Nanobody design against a DUF4314 domain-containing protein from Bacillales

Target sequence: MRVAKRISDEFKRKIEERKETFKSGARIVVVETIDDPTPLPKGLEGTVRFVDDIGSIHPIWDNGSTLAALLEDKIKLI

Starting nanobody, numbered sequentially along the chain: QVQLVESGGGLVQAGGSLRLSCAASGSISNFPDAGWYRQAPGKQRELVAVIVNLIRPNYADSVEGRSTISSDNAKNTVYLQLSSLKPEDTAVYYCNAFKGSPSRRIPSPAYWGQGTQVTVSS

Predicted complex (target, then binder):
Amino acid sequence: MRVAKRISDEFKRKIEERKETFKSGARIVVVETIDDPTPLPKGLEGTVRFVDDIGSIHPIWDNGSTLAALLEDKIKLI
Amino acid sequence: QVQLVESGGGLVQAGGSLRLSCAASGSISNFPDAGWYRQAPGKQRELVAVIVNLIRPNYADSVEGRSTISSDNAKNTVYLQLSSLKPEDTAVYYCNAFKGSPSRRIPSPAYWGQGTQVTVSS
């Protein structure tokens, strides 16, 4: 319970940091290929729509994909 | 499937207002994720506003304080109210919508309208 609350607080802090970094309309790039049946390759660019309450970035990628970038995925601002 | 039709564009003087509409037809019961984008000649398409789960708006910095995105589920329509219009807002405005909300690793297809021209004269 107390360990789970502390982990939850750390997780919430990372999410808020991501929301502050990746604002709607921001341009982003995939830093490391996201290995998935529909992968997002390193170097793919996109536009942020929003960051959700669990820290996933929901973009429109320039290749037409709408796959969300999870909190653990390596994404940076352009 | 799903077709999106934008309307409400036109010519307006600087300082004026317009309300853009995006009407959906087909097998879409809600607009859980919808948005507006714009593209001026020779420029990259840019986000204007999104509405998440039909209730949470987010705005690009360029239009914050001058725009309102909203939805009317009974009409399957998403609106963009633009005010204090500037010549820099001149662009073709496109709406998009997702039939369902994307999950962490399951994308949802995006649907796009054909666009509506907004021209702001000085």

All structures and binding outcomes here came from calculation, and none was measured.

Step 1. The nanobody received D33->S in CDR1 and N58->Y in CDR2. D33 had formed a salt bridge with target R49 and rested against target F50, while N58 only grazed that patch and target S24. Predicted affinity fell, and the starting design remained the incumbent. The variant could not be placed with confidence. Serine cannot supply the charge pairing with R49, a likely cost, although the bulky tyrosine may have contributed.

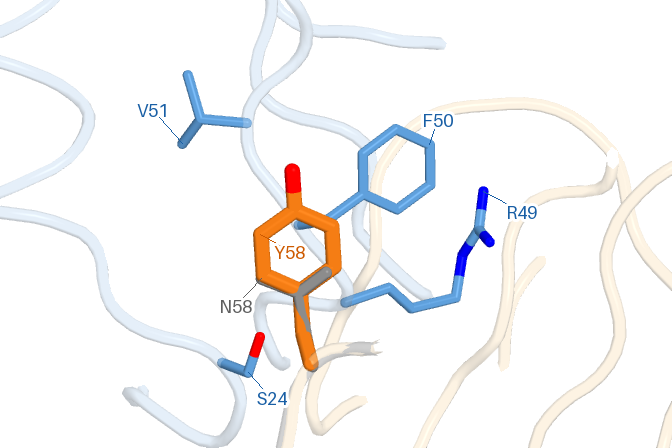
N58->Y overlaid on the earlier pose near target S24, R49 and F50, with the old side chain gray, the new one orange and target residues blue. The close-ups each come from a single predicted structure, whose polar contacts are dashed; the text counts only contacts that most of the models share.

Step 2. R104->K, P107->T and A110->R were made in CDR3. R104 had touched target L70 and paired with E72, P107 lay against target L67, and A110 brushed target T66. The calculation disfavored the variant, which had no reliable pose. Lysine kept the charge, so the trouble may have been losing proline's rigid, nonpolar ring or putting a long arginine in alanine's place.

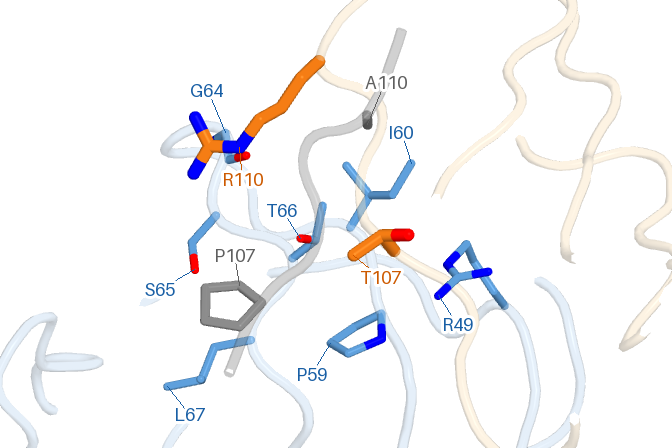
A110->R and P107->T overlaid on the earlier pose, near target R49, T66 and L67.

Step 3. P32->K in CDR1 was paired with I106->A in CDR3. P32 had no consistent contact, and I106 barely reached target L67. Predicted affinity rose sharply, and this became the incumbent. K32 now lay against target F50, and A106 still only skimmed L67. Binder N58 gained a hydrogen bond to target S24, while binder V50 stopped packing against target R49. Lysine's long hydrocarbon stem plausibly suited the aromatic ring, though neither swap was tested alone.

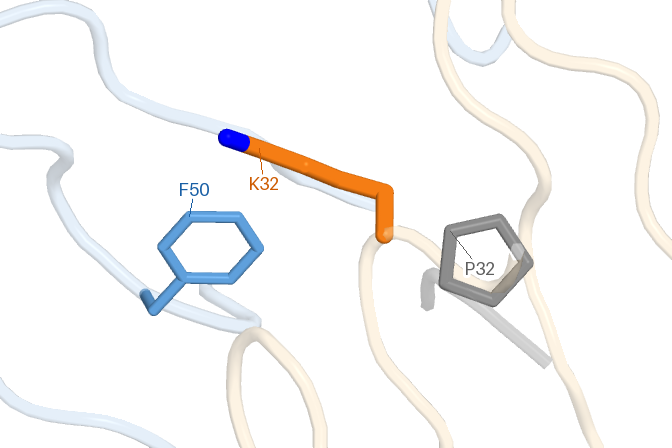
P32->K beside target F50.

Step 4. The swaps were A34->L in CDR1, and V50->N and P57->T in CDR2. Only V50 had been touching the target, lightly, at S24 and R49. The modelled interface improved, and all three swaps were carried forward. Binder N50 hydrogen-bonded to the backbone of target R49, while L34 and T57 made no lasting contact. Binder N96 gained a hydrogen bond to R49, D33 packed against it and N58 settled against target S24, although binder F98 lost its packing on target I60. A fuller polar network around R49 probably helped, but indirect effects of the other two swaps could not be excluded.

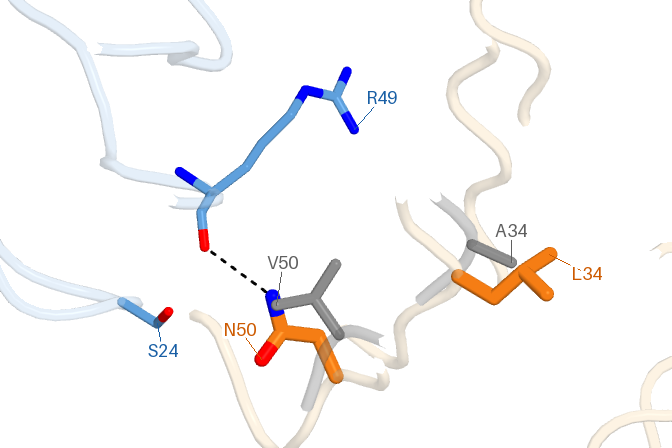
V50->N and A34->L, with target S24 and R49.

Step 5. P107->R and A110->R placed two arginines in CDR3. P107 had rested on target L67, and A110 had grazed target R49 and T66. Predicted binding was greatly reduced, with no dependable pose. As in step 2, the proline was lost and an arginine introduced near the positive R49, so either could explain both results.

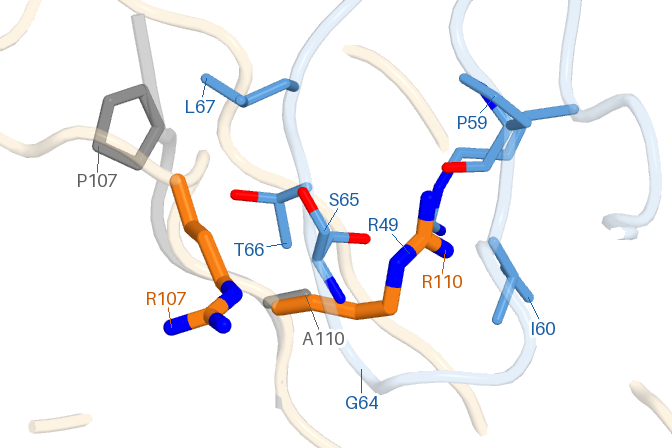
P107->R and A110->R overlaid on the earlier pose, near target R49, T66 and L67.

Step 6. CDR3 received N96->T and P102->Q. N96 had hydrogen-bonded to target R49, whereas P102 had no regular contact. The modelled interface deteriorated badly, and the binder's position became uncertain. Threonine may have been too short to replace asparagine's amide, and removing the proline may have loosened the loop.

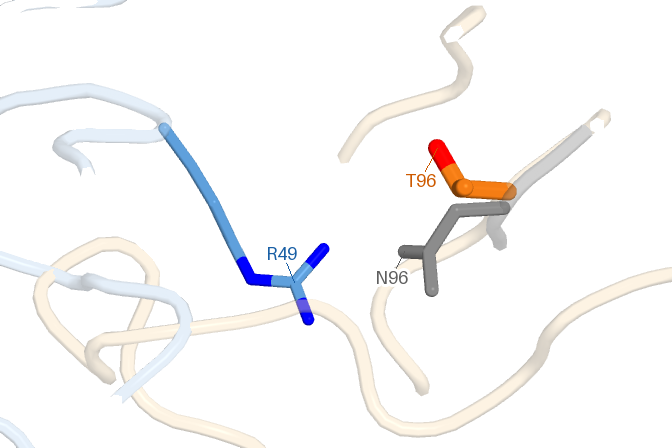
N96->T overlaid on the earlier pose, beside target R49.

Step 7. D33->R was combined with P102->K. D33 had held the salt bridge to target R49 and packed against R49 and F50, while P102 lacked a stable partner. The variant was strongly disfavored by the calculation, and no trustworthy pose emerged. The charge reversal probably turned attraction to R49 into repulsion.

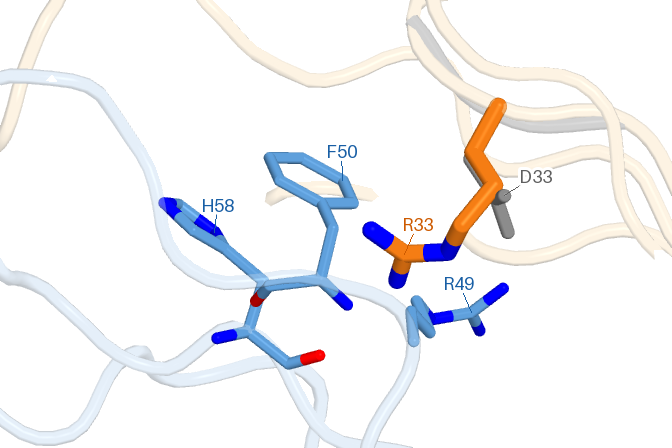
D33->R overlaid on the earlier pose, near target R49, F50 and H58.

Step 8. K32->G in CDR1 accompanied F98->Y and S103->N in CDR3. K32 had leaned on target F50, F98 had nestled among target R49, F50, H58 and T66, and S103 had no steady contact. Predicted affinity fell steeply, leaving the pose unresolved. Glycine removed a side chain that covered F50, and tyrosine's hydroxyl may have fitted poorly in the enclosed site.

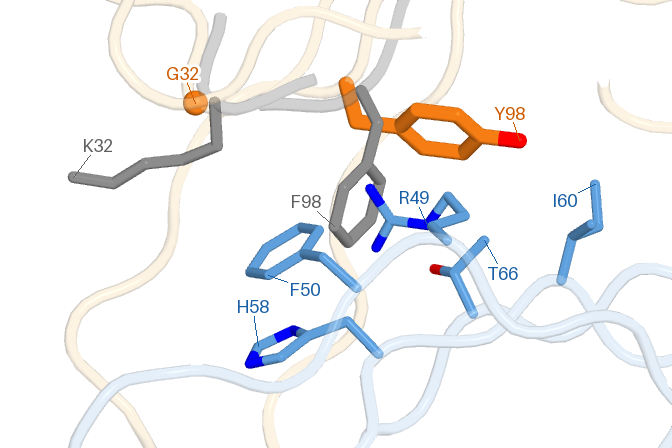
F98->Y and K32->G, with target R49, F50, H58, I60 and T66.

Step 9. The swaps were D33->S, N50->I and S103->D. Binder D33 and N50 had engaged the side chain and backbone of target R49, respectively, while S103 had no fixed partner. Predicted binding was much reduced, and the variant had no reliable placement. Serine lacks the charge and isoleucine's side chain cannot hydrogen-bond, so the hold on R49 was probably weakened twice over.

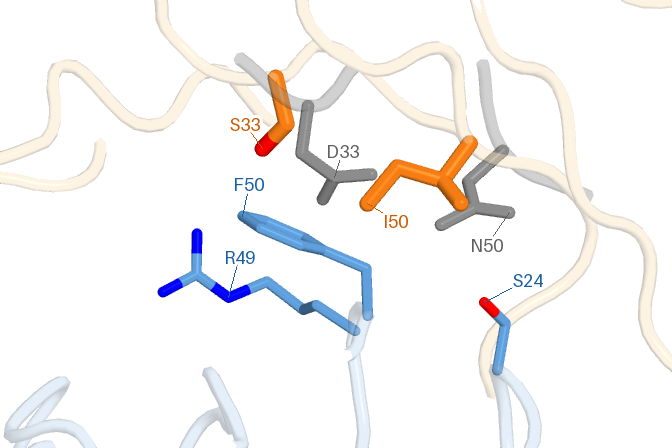
D33->S and N50->I, with target S24, R49 and F50.

Step 10. N50->V restored the original valine, alongside N96->Q and S103->K. Both asparagines had hydrogen-bonded to target R49, and S103 had no persistent contact. The modelled interface deteriorated markedly. V50 and Q96 only brushed R49, and K103 found no partner. Binder D33 lost its packing on R49, and F98 slipped from target F50 and H58. Binder R105 gained contact with target L67, but binder R56 came near the like-charged target K19. The lost hydrogen bonds likely mattered, and even the longer amide of glutamine did not stand in for N96.

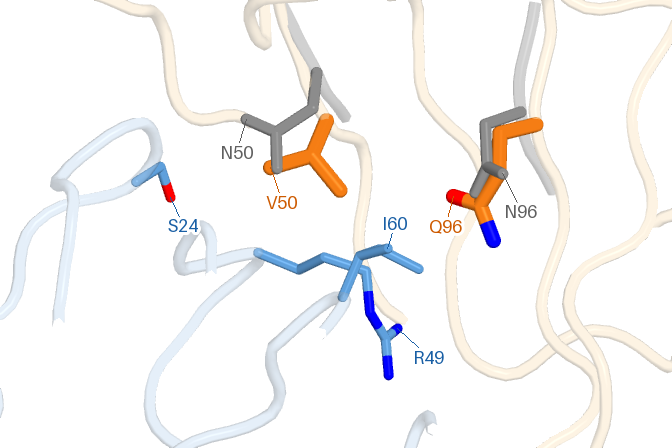
N50->V and N96->Q, with target S24, R49 and I60.

Step 11. D33->S and F98->L were joined by R105->D in CDR3. D33 and F98 had both engaged target R49 and F50, while R105 had lain against target D36 and L70 and formed a salt bridge with D73. Predicted affinity dropped far below the incumbent's, with no credible pose. The swaps removed two charge pairings and an aromatic ring, so the loss could not be assigned to any one.

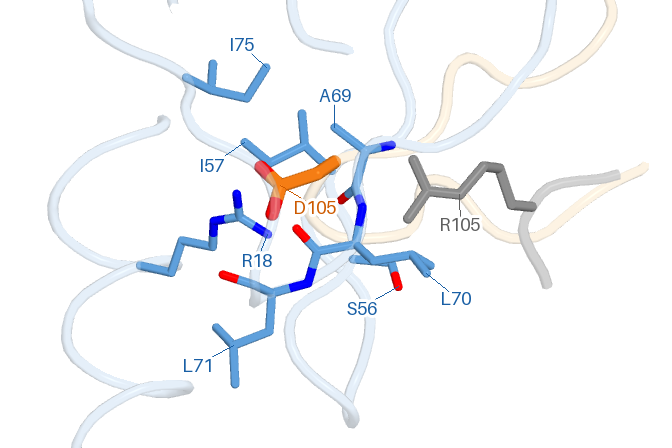
R105->D overlaid on the earlier pose, near target A69, L70 and L71.

Step 12. F98->S and R104->G shortened two CDR3 residues. F98 had filled the space among target R49, F50, H58 and T66, while R104 only skimmed target A68 and L70 in the incumbent. The calculation strongly disfavored the pair and gave no firm pose. Serine probably left the phenylalanine's site unfilled, and glycine may have made the loop more flexible.

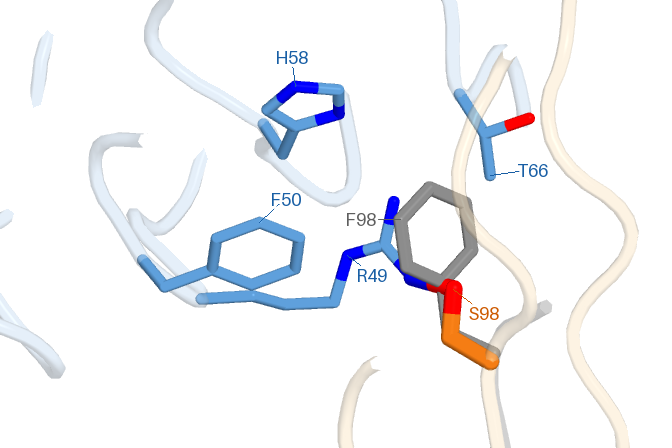
F98->S, with target R49, F50, H58 and T66.

Step 13. R104->V and R105->D replaced neighboring arginines. R104 had been a marginal contact, whereas R105 had touched target D36 and L70 and paired with D73. Predicted binding was heavily reduced, and the pose was uncertain. An aspartate facing this acidic patch would probably be repelled, with no adjacent arginine left to compensate.

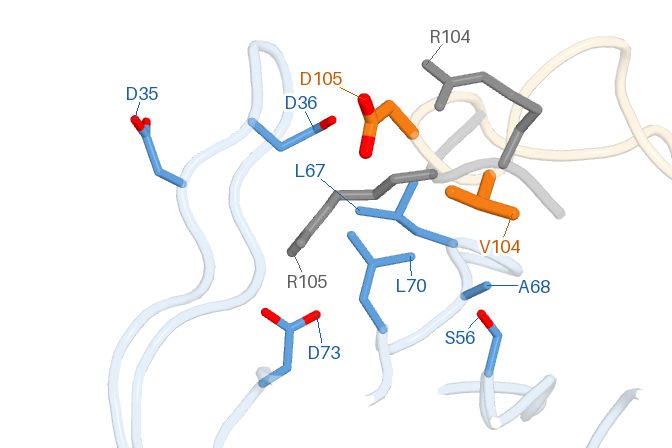
R105->D and R104->V, with target D35, D36, L70 and D73.

Step 14. N58->Q was tried with R105->Q. N58 had packed against and hydrogen-bonded to target S24, and R105 had bridged to target D73. Predicted affinity fell substantially. Q58 preserved the S24 interactions, but Q105 had no lasting contact. Binder R104 took over the D73 salt bridge and packed against target I34 and L67. This pointed to the loss of R105 as the likelier cause, with its neighbor an inadequate substitute.

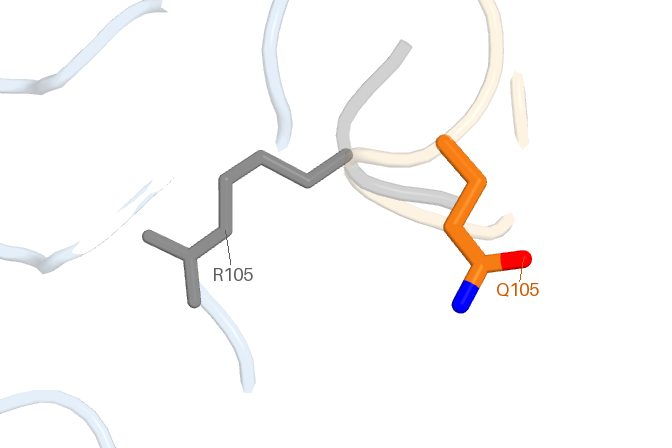
R105->Q, with the earlier binder overlaid on the new pose and no target residue near enough to draw.

Step 15. F98->S was paired with A106->L. F98 had packed among target R49, F50, H58 and T66, and A106 had lightly touched target T66 and L67. The modelled interface deteriorated severely, with no convincing pose. The resemblance to step 12 suggested that losing the ring was the main cost, though leucine might also have crowded the loop.

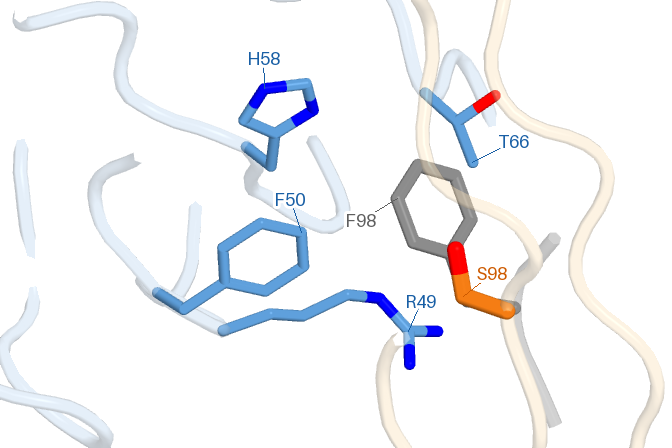
F98->S amid target R49, F50, H58 and T66.

Step 16. D33->E, N96->L and F98->Y altered three residues that all contacted target R49, through a salt bridge, a hydrogen bond and packing, respectively. The variant was heavily disfavored by the calculation and could not be positioned reliably. Glutamate kept the charge and tyrosine the ring, but both were larger, and leucine lacked the hydrogen-bonding amide. The site may have required exact geometry as well as suitable chemistry.

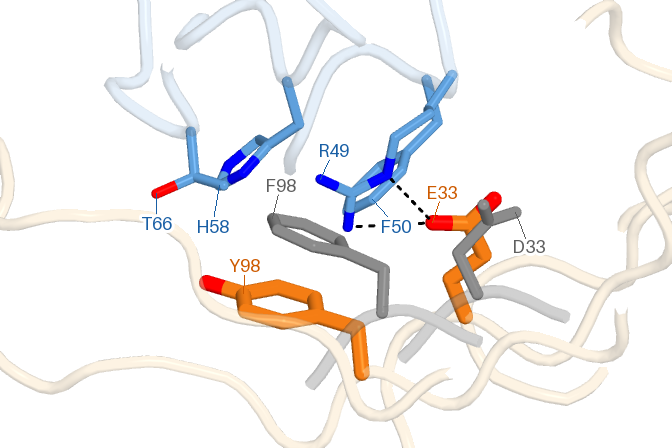
F98->Y and D33->E, with target R49, F50, H58 and T66.

The best design was the incumbent from step 4, carrying P32->K, A34->L, V50->N, P57->T and I106->A. Its modelled interface was confident, and its predicted binding was greatly improved over the start.

Final sequence: QVQLVESGGGLVQAGGSLRLSCAASGSISNFKDLGWYRQAPGKQRELVANIVNLIRTNYADSVEGRSTISSDNAKNTVYLQLSSLKPEDTAVYYCNAFKGSPSRRAPSPAYWGQGTQVTVSS

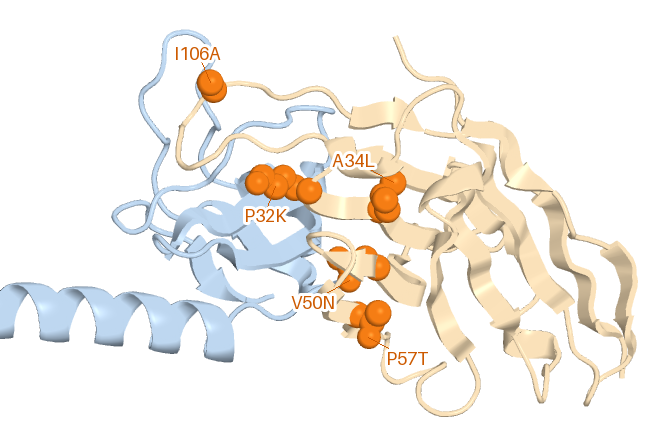
The final complex, with the target pale blue, the binder pale orange and the changed side chains as orange spheres.

The predictions favored a binder built around target R49 and F50. That meant a short acid at binder position 33, asparagines at 50 and 96 to hydrogen-bond with R49, phenylalanine at 98 for packing, and a long side chain such as lysine at 32 over F50. They also favored arginine at 105 facing target D36 and D73, and proline at 107 against target L67. An amide at binder 58 engaged target S24. Untested supporting contacts included binder Y37 and W112 on target I60, L47 on target S24 and G25, V52 on target F50, and S108 on the backbone of target T66.

The calculation disfavored variants that removed or reversed the charge at binder 33 or 105, replaced the asparagines at 50 or 96, altered F98, or exchanged P107 while adding arginine at 110. Because swaps always came in groups, these preferences for individual positions remained inferences.